The target is a NO VEIN C-terminal domain-containing protein from Halobacteria.

Target sequence: MSRSSNASRYGSLAEKYLADERGLVLDGQHTSWCDARFQNGTPVEIKSAMVSTGYFQIYRKYHEKLREAGGWYGFVVYREHGDEIRVLKTRMTRPSRLPLQSLWSPTGGHRDSEKAKISFSEICCD

Starting nanobody, numbered sequentially along the chain: DVQLQASGGGSVQAGGSLRLSCVASQNILLFIKLGWYRQVPGSQRERVALIYEEVFAYAGSVEGRFTISRDNAKNSIYLQMNNLKPEDSAVYYCRAQRRSAYWGQGTQVTVSS

The two are predicted to dock like this:
């Protein structure tokens, strides 16, 4: 079983869990720029990560699109165990509440693909 | 119709362990969600642990101390409770959900300091 295959599966499980918990509609065909929406259409970008990773990656292009659309992030922290995951924490937050101003950096040599790594502690705990 | 029979409650001193069991009258593979809830008189029933297909989730107050599991051959759901605290004292209910949700009758857990 490849590492890439397991990571994709874990992400899908985390998305399914969050969508069920928060009443989100997932974009199963991946035909829109965001992963999910509330029932009223408000977009939600779902980010999940293993607890051992310690951070989420956020791309500036999609962050700004989400902010302009009045959308939300849905964060999921989990621990993996074989084919299963254990969800440790979830958080819904607005893009404007994330302290990303000083964290943007170019991806390789491409300036239009800036990203930020934001630690789990910056997103706030309980 | 689905019947759930909960058992395994009792009295224990703080730091102790208990294992709750819940036996279903139907094949538990038919249910999308399996869980344990608890309730203190006068309070809302709170979810303690959940199995949602391959996803496991726990209330923060029990994280690292409680473990939900299932035994498909015995149509049973378990809750292993370690390092029990007085605040864990409650009636514990198992729940199984397909389209509708079904509840066990509850089993009392009492933790004394």
């Amino acid at each position: 079983m490849s590492r890439s295959s397991n990571a994709s599966r874990y992400g899908s499980l985390a998305e399914k869990y969050l969508a069920d918990e928060r009443g989100l509609v997932l974009d199963g065909q991946h035909t829109s720029w965001c992963d999910a929406r509330f029932q009223n259409g408000t977009p939600v970008e779902i980010k999940s990560a293993m607890v051992s990773t310690g951070y989420f990656q956020i791309y500036r292009k999609y962050h700004e699109k989400l902010r302009e659309a009045g959308g939300w992030y849905g964060f999921v922290v989990y621990r993996e165990h074989g084919d299963e995951i254990r969800v440790l924490k979830t958080r819904m937050t607005r893009p404007s509440r994330l302290p990303l101003q000083s964290l943007w950096s170019p991806t390789g040599g491409h300036r239009d693909s800036e990203k930020a790594k934001i630690s789990f502690s910056e997103i706030c705990c309980d | 119709d689905v019947q759930l029979q909960a058992s395994g409650g009792g009295s224990v001193q703080a730091g102790g362990s208990l294992r709750l069991s819940c036996v279903a009258s139907q094949n538990i593979l038919l249910f999308i969600k399996l869980g344990w809830y608890r309730q203190v008189p006068g309070s809302q029933r709170e979810r303690v642990a959940l199995i949602y297909e391959e996803v496991f989730a726990y209330a923060g107050s029990v994280e690292g101390r409680f473990t939900i599991s299932r035994d498909n051959a015995k149509n049973s759901i378990y809750l292993q409770m370690n390092n029990l605290k007085p605040e864990d004292s409650a009636v514990y209910y198992c729940r199984a959900q397909r389209r509708s949700a079904y509840w066990g009758q509850g089993t009392q857990v009492t933790v004394s300091s």

Every structure and outcome here is a computed prediction, and none has been measured.

## Round 1: Lys33Phe, Tyr52His, Glu54Leu

The binder's Lys33, in CDR1, forms a salt bridge with target Asp20. In CDR2, Tyr52 rests against the target's helical Lys16, Tyr17 and Asp20, while Glu54 pairs with target Arg9 and touches Leu13 and Glu84. Would Lys33Phe, Tyr52His and Glu54Leu strengthen the binder's grip?

Yes, predicted binding strengthens, and this becomes the parent sequence. Phe33 covers target Tyr17, Asp20 and Glu21, His52 adds a hydrogen bond to Asp20, and Leu54 lies against Leu13, Asp83 and Glu84. Closer packing may outweigh the two surrendered salt bridges, though no single change can be credited.

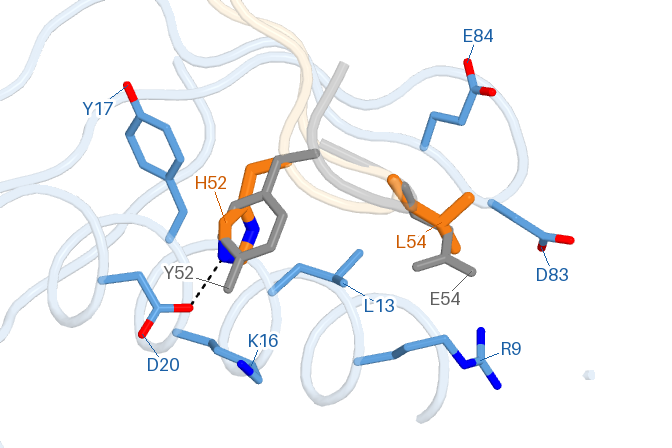
Glu54Leu and Tyr52His near target Arg9, Leu13, Tyr17 and Asp20, with old side chains gray, new ones orange and target residues blue. Each close-up shows one of several predicted models, with close polar atoms joined by dashes; only those that persist from model to model count as bonds in the text.

## Round 2: Leu29Thr, Ile32Lys, Arg99Glu

In the binder, Ile32 now touches target Asp20, while Leu29 in CDR1 and Arg99 in CDR3 make no lasting contact. What do Leu29Thr, Ile32Lys and Arg99Glu do to affinity?

They raise it in the prediction, and all three join the parent sequence. Lys32 forms a salt bridge with target Asp20, while Thr29 and Glu99 still lack steady partners. The new charge pair is the likeliest explanation, but it is not tested alone.

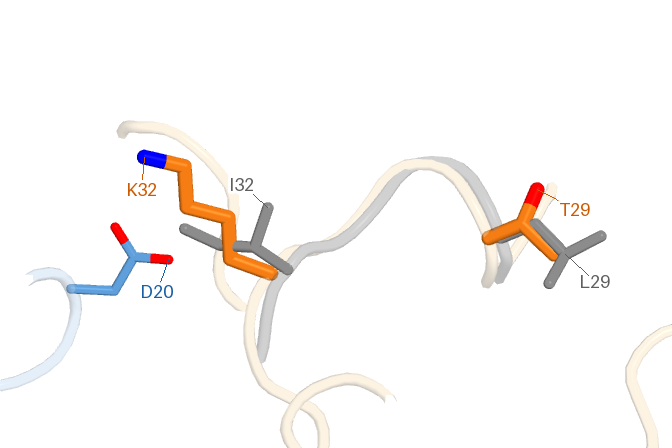
Ile32Lys and Leu29Thr, shown with target Asp20.

## Round 3: Lys32His, Val55Met, Ala57Met

The binder's Lys32 pairs with target Asp20. In CDR2, Val55 nestles among target Leu13, Tyr17, Ile85 and Val87, and Ala57 grazes Tyr17 and Val87. Does a variant with Lys32His, Val55Met and Ala57Met gain or lose affinity?

It loses a great deal of predicted affinity, and the parent sequence stays. No reliable bound arrangement emerges, so new contacts cannot be read. Histidine is usually uncharged, and two long methionines may crowd the space between the target's helix and strand.

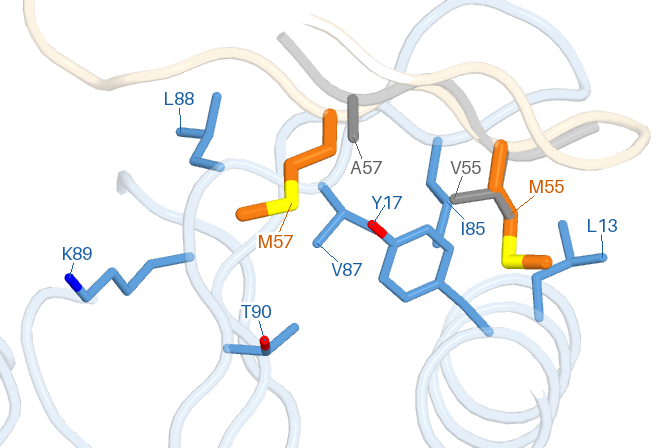
Val55Met and Ala57Met beside target Leu13, Tyr17, Ile85 and Val87.

## Round 4: Leu54Val, Val55Ile, Tyr58Phe

The binder's Leu54 touches target Leu13 and Glu84, Val55 occupies its hydrophobic pocket, and Tyr58 leans on target Arg86. Do Leu54Val, Val55Ile and Tyr58Phe help or hurt?

They hurt predicted binding badly and are dropped. The binder's placement becomes uncertain, hiding which change matters. Each looks conservative, but even one extra carbon at position 55 could be too much for a snug pocket.

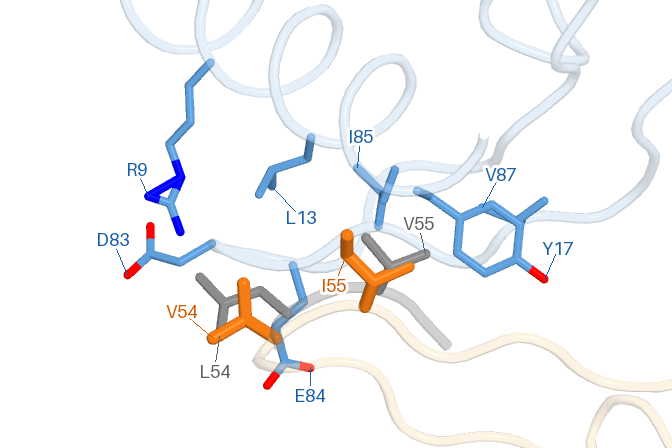
Val55Ile and Leu54Val near target Leu13, Tyr17, Glu84 and Ile85.

## Round 5: Phe33Ala, Leu50Gly, Val55Met

The binder's Phe33 covers target Tyr17, Asp20 and Glu21, Leu50 in CDR2 just brushes Tyr17, and Val55 sits between helix and strand. What is the effect of Phe33Ala, Leu50Gly and Val55Met on binding?

Negative, and strongly so in the model, which finds no convincing way to dock this variant. The parent sequence stands. Removing two large side chains may strip support from target Tyr17, while methionine may overfill the neighboring pocket.

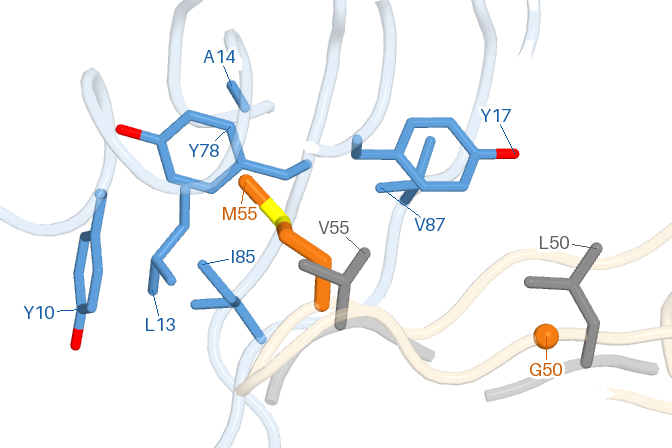
Val55Met and Leu50Gly with target Leu13, Tyr17, Ile85 and Val87.

## Round 6: Phe56Ser

The binder's Phe56, in CDR2, lays its ring against target Glu84 and forms backbone hydrogen bonds with Ile85 and Val87, as paired strands do. Would Phe56Ser make a stronger or a weaker candidate?

Weaker, the prediction suggests, so phenylalanine stays. Ser56 keeps both backbone bonds but loses the contact with target Glu84. The ring therefore seems to contribute something beyond strand pairing.

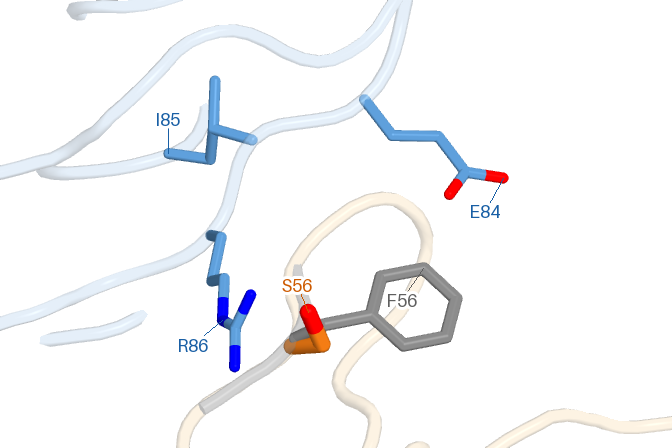
Phe56Ser opposite target Glu84, Ile85 and Arg86.

## Round 7: Leu50Met, His52Phe, Tyr58Trp

The binder's Leu50 skims target Tyr17, His52 hydrogen-bonds to Asp20, and Tyr58 rests on Arg86. Would Leu50Met, His52Phe and Tyr58Trp tighten the binder's hold?

No, the predicted hold weakens greatly, and none is kept. Met50 meets target Tyr17 and Trp58 still touches Arg86, but Phe52 cannot supply the hydrogen bond. Binder Lys32 also loses its salt bridge, and Phe33 leaves target Tyr17 and Asp20. The cost probably lies in this unraveling along the helix.

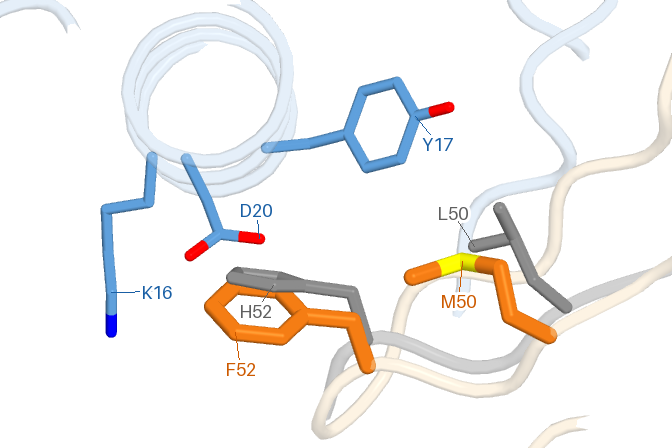
His52Phe and Leu50Met facing target Lys16, Tyr17 and Asp20.

## Round 8: Leu54Met, Ala57Met, Tyr58Val

The binder's Leu54 meets target Leu13 and Glu84, Ala57 lightly touches Tyr17 and Val87, and Tyr58 lies along Arg86. What do Leu54Met, Ala57Met and Tyr58Val do to affinity?

They lower the computed affinity, leaving the parent sequence in place. Met54 adds target Asp83 and Met57 settles against Val87, but Val58 has no steady contact, and binder Lys32 loses its bridge to Asp20. Those losses plausibly outweigh the gains.

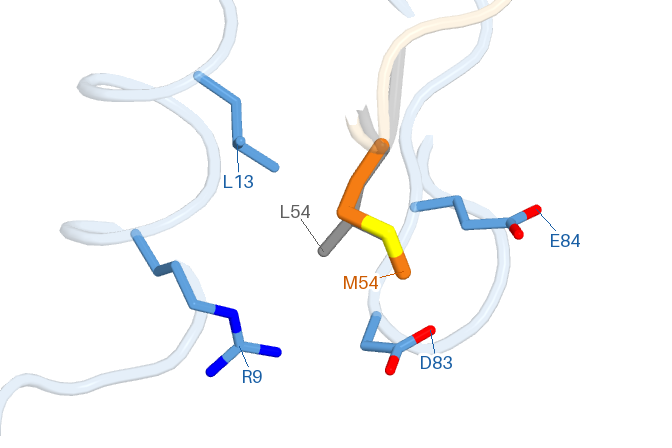
Leu54Met among target Arg9, Leu13, Asp83 and Glu84.

## Round 9: Phe33Leu, Phe56Tyr, Ala57Pro

The binder's Phe33 spans target Tyr17, Asp20 and Glu21, Phe56 covers Glu84, and Ala57 just reaches Tyr17 and Val87. With Phe33Leu, Phe56Tyr and Ala57Pro, does the binder gain or lose affinity?

It is predicted to lose heavily, and the changes are discarded. Tyr56 hydrogen-bonds to target Glu84 and touches Arg86, and Pro57 presses on Tyr17 and Val87, but Leu33 loses steady contact altogether. Gains along the strand may not compensate for uncovering the helix, and proline could also strain the binder's backbone.

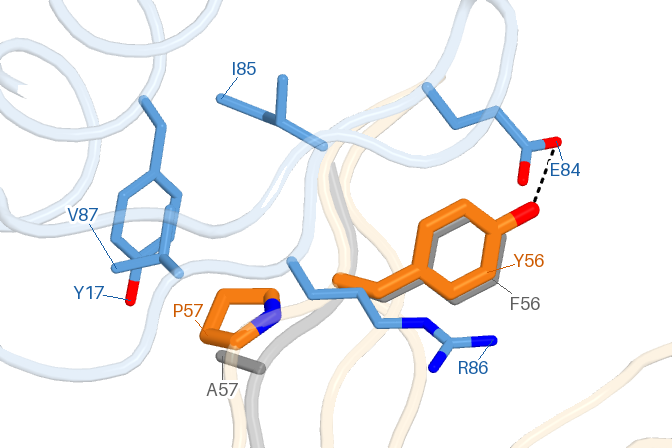
Phe56Tyr and Ala57Pro with target Tyr17, Glu84, Arg86 and Val87.

## Round 10: Phe33Tyr, Phe56Ser, Ala57Leu

The same binder positions change: Phe33 on the target's helix, Phe56 over Glu84, and Ala57 near Tyr17 and Val87. Do Phe33Tyr, Phe56Ser and Ala57Leu help or hurt?

They hurt modelled binding severely and are not carried forward. Leu57 contacts target Tyr17 and Val87, but Tyr33 only grazes Asp20 and Glu21, and Ser56 offers just backbone bonds. The drop exceeds that of Phe56Ser alone, suggesting that at least one other change adds to the damage.

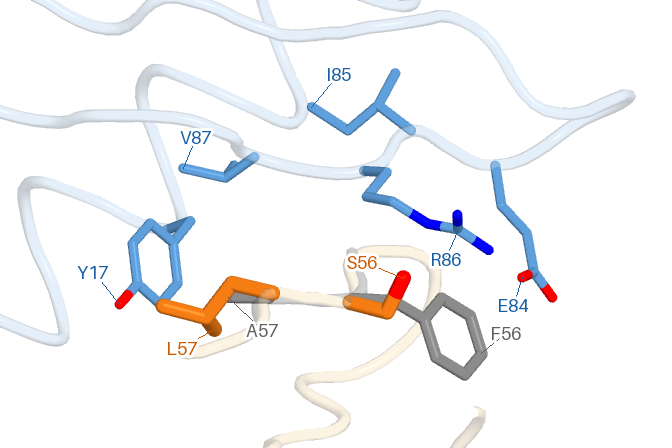
Phe56Ser and Ala57Leu near target Tyr17, Glu84 and Val87.

## Round 11: Leu50Ile, His52Glu, Val55Ile

The binder's Leu50 brushes target Tyr17, His52 touches Lys16 and Tyr17 while bonding to Asp20, and Val55 fills the pocket beside Leu13. How would you sum up the effect of Leu50Ile, His52Glu and Val55Ile on binding?

Sharply negative, by prediction, so the parent sequence remains. Glu52 puts a negative charge beside target Asp20, which should repel it. Ile50 still only skims Tyr17, Ile55 exchanges Val87 for Lys16, and binder Phe33 slips off Tyr17 and Glu21. Repulsion and a shifted fit may both contribute.

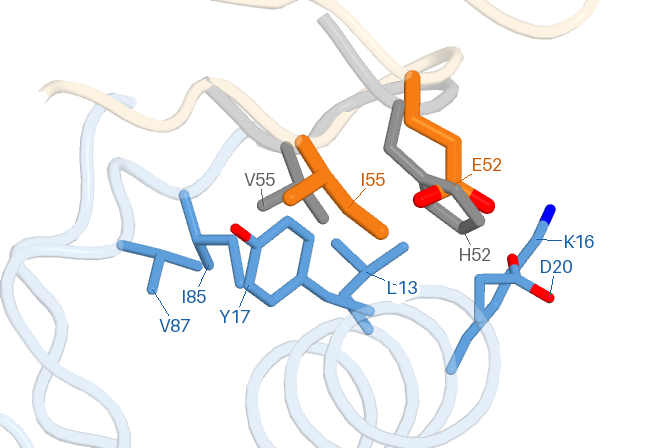
Val55Ile and His52Glu beside target Lys16, Tyr17, Asp20 and Val87.

## Round 12: Phe56Tyr

The binder's Phe56 rests its ring on target Glu84. Would Phe56Tyr be a stronger or a weaker candidate?

Neither; the two are predicted to be about equivalent, and phenylalanine stays. Tyr56 preserves the packing and backbone bonds and adds a hydrogen bond to target Glu84, which may simply replace one with water. This also points to the other two changes as the trouble in round 9.

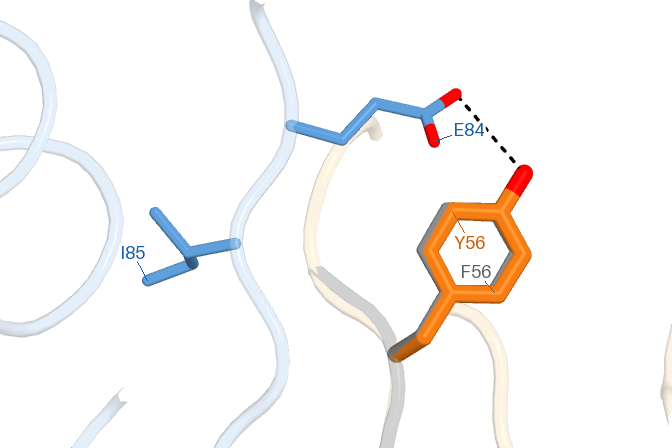
Phe56Tyr next to target Glu84 and Ile85.

## Round 13: Leu54Trp

The binder's Leu54 lies between target Leu13 and Glu84, its backbone bonded to Ile85. Would Leu54Trp strengthen the grip?

No, the predicted grip is far weaker, and leucine stays. Trp54 touches the same residues and keeps the backbone bond, so the contacts do not explain the loss. Its broad, rigid ring may simply fit awkwardly.

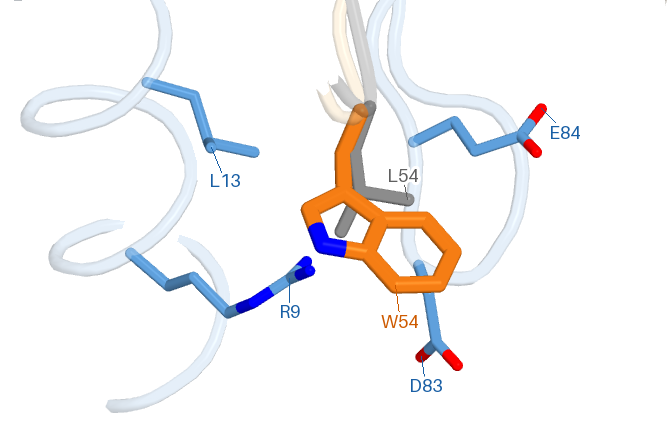
Leu54Trp with target Arg9, Leu13, Asp83 and Glu84.

## Round 14: Ala57Val

The binder's Ala57 makes only glancing contact with target Tyr17 and Val87. What does Ala57Val do to affinity?

It raises predicted affinity and enters the parent sequence. Val57 sits firmly against target Tyr17. Its compact branch probably fills a small gap, and valine suits an extended backbone. Methionine, proline and leucine appear here only alongside other changes, so their own effects remain unclear.

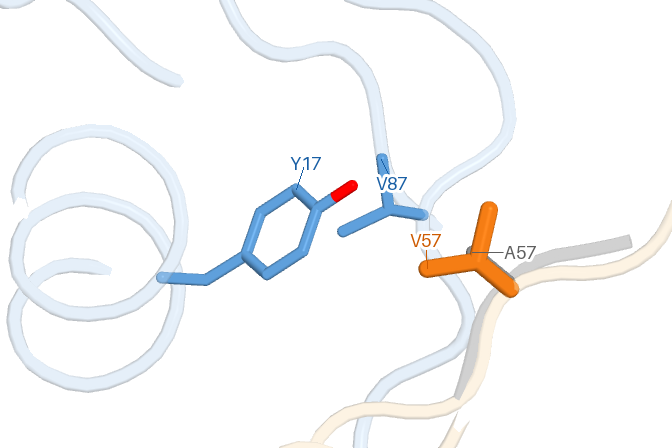
Ala57Val near target Tyr17 and Val87.

## Round 15: Val55Leu

The binder's Val55 is surrounded by target Leu13, Tyr17, Ile85 and Val87. Does the Val55Leu variant gain or lose affinity?

It loses much of its predicted affinity, and valine stays. This one change leaves the binder without a dependable docking position. The pocket seems sized for valine, consistent with the large losses in every variant carrying methionine or isoleucine here.

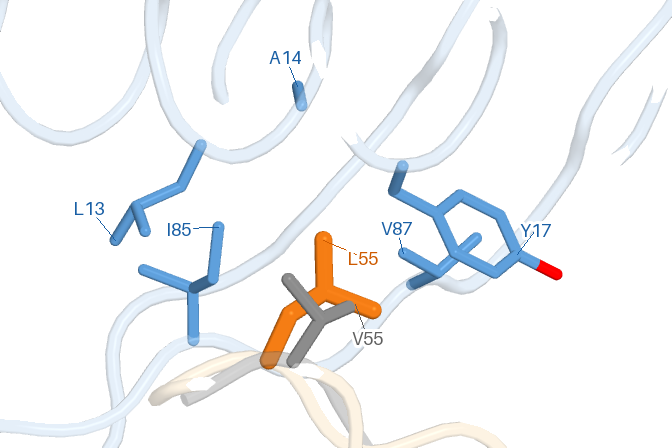
Val55Leu amid target Leu13, Ala14, Tyr17, Ile85 and Val87.

## Round 16: Leu54Lys

The binder's Leu54 contacts target Leu13 and Glu84. Does Leu54Lys help or hurt?

Neither; predicted binding holds about steady, and leucine is retained. Lys54 keeps those contacts and forms a salt bridge with target Asp83, but also brings its positive charge close to Arg9. Attraction and repulsion may roughly cancel.

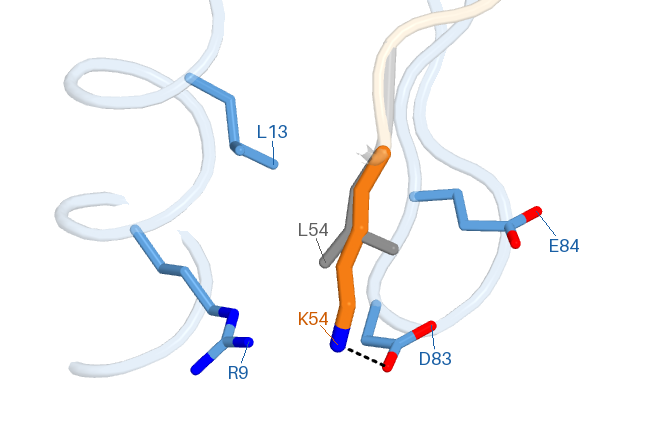
Leu54Lys among target Arg9, Leu13, Asp83 and Glu84.

## What the predictions favor

The best design comes from round 14 and carries Leu29Thr, Ile32Lys, Lys33Phe, Tyr52His, Glu54Leu, Ala57Val and Arg99Glu. It is predicted to bind far better than the starting nanobody, with a confidently modelled interface.

Final sequence: DVQLQASGGGSVQAGGSLRLSCVASQNITLFKFLGWYRQVPGSQRERVALIHELVFVYAGSVEGRFTISRDNAKNSIYLQMNNLKPEDSAVYYCRAQRESAYWGQGTQVTVSS

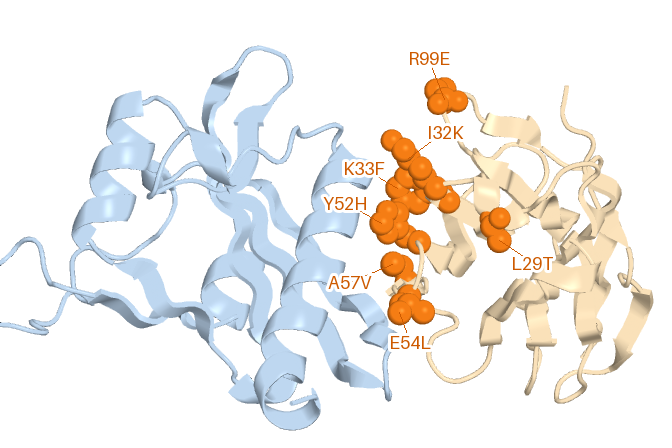
The whole final complex, with the target pale blue, the binder pale orange and side chains that differ from the start as orange spheres.

The predictions favor a binder whose CDR2 pairs its backbone with target Ile85 and Val87 while its side chains reach the adjacent helix. Binder position 55 wants valine in the hydrophobic pocket, and 57 benefits from valine against target Tyr17. Position 56 prefers an aromatic ring over target Glu84, and 54 accepts leucine or lysine beside Leu13.

On the helix, the favored combination is binder Phe33 across target Tyr17, Asp20 and Glu21, with His52 and Lys32 as polar partners for Asp20, though these are only tested in groups. The framework's Arg47 pairs with target Glu21, while binder Tyr58 and Glu63 hold target Arg86.

The predictions argue against anything larger than valine at binder position 55, tryptophan at 54 and serine at 56. Less directly, they discourage replacing Phe33 or placing a negative charge beside target Asp20.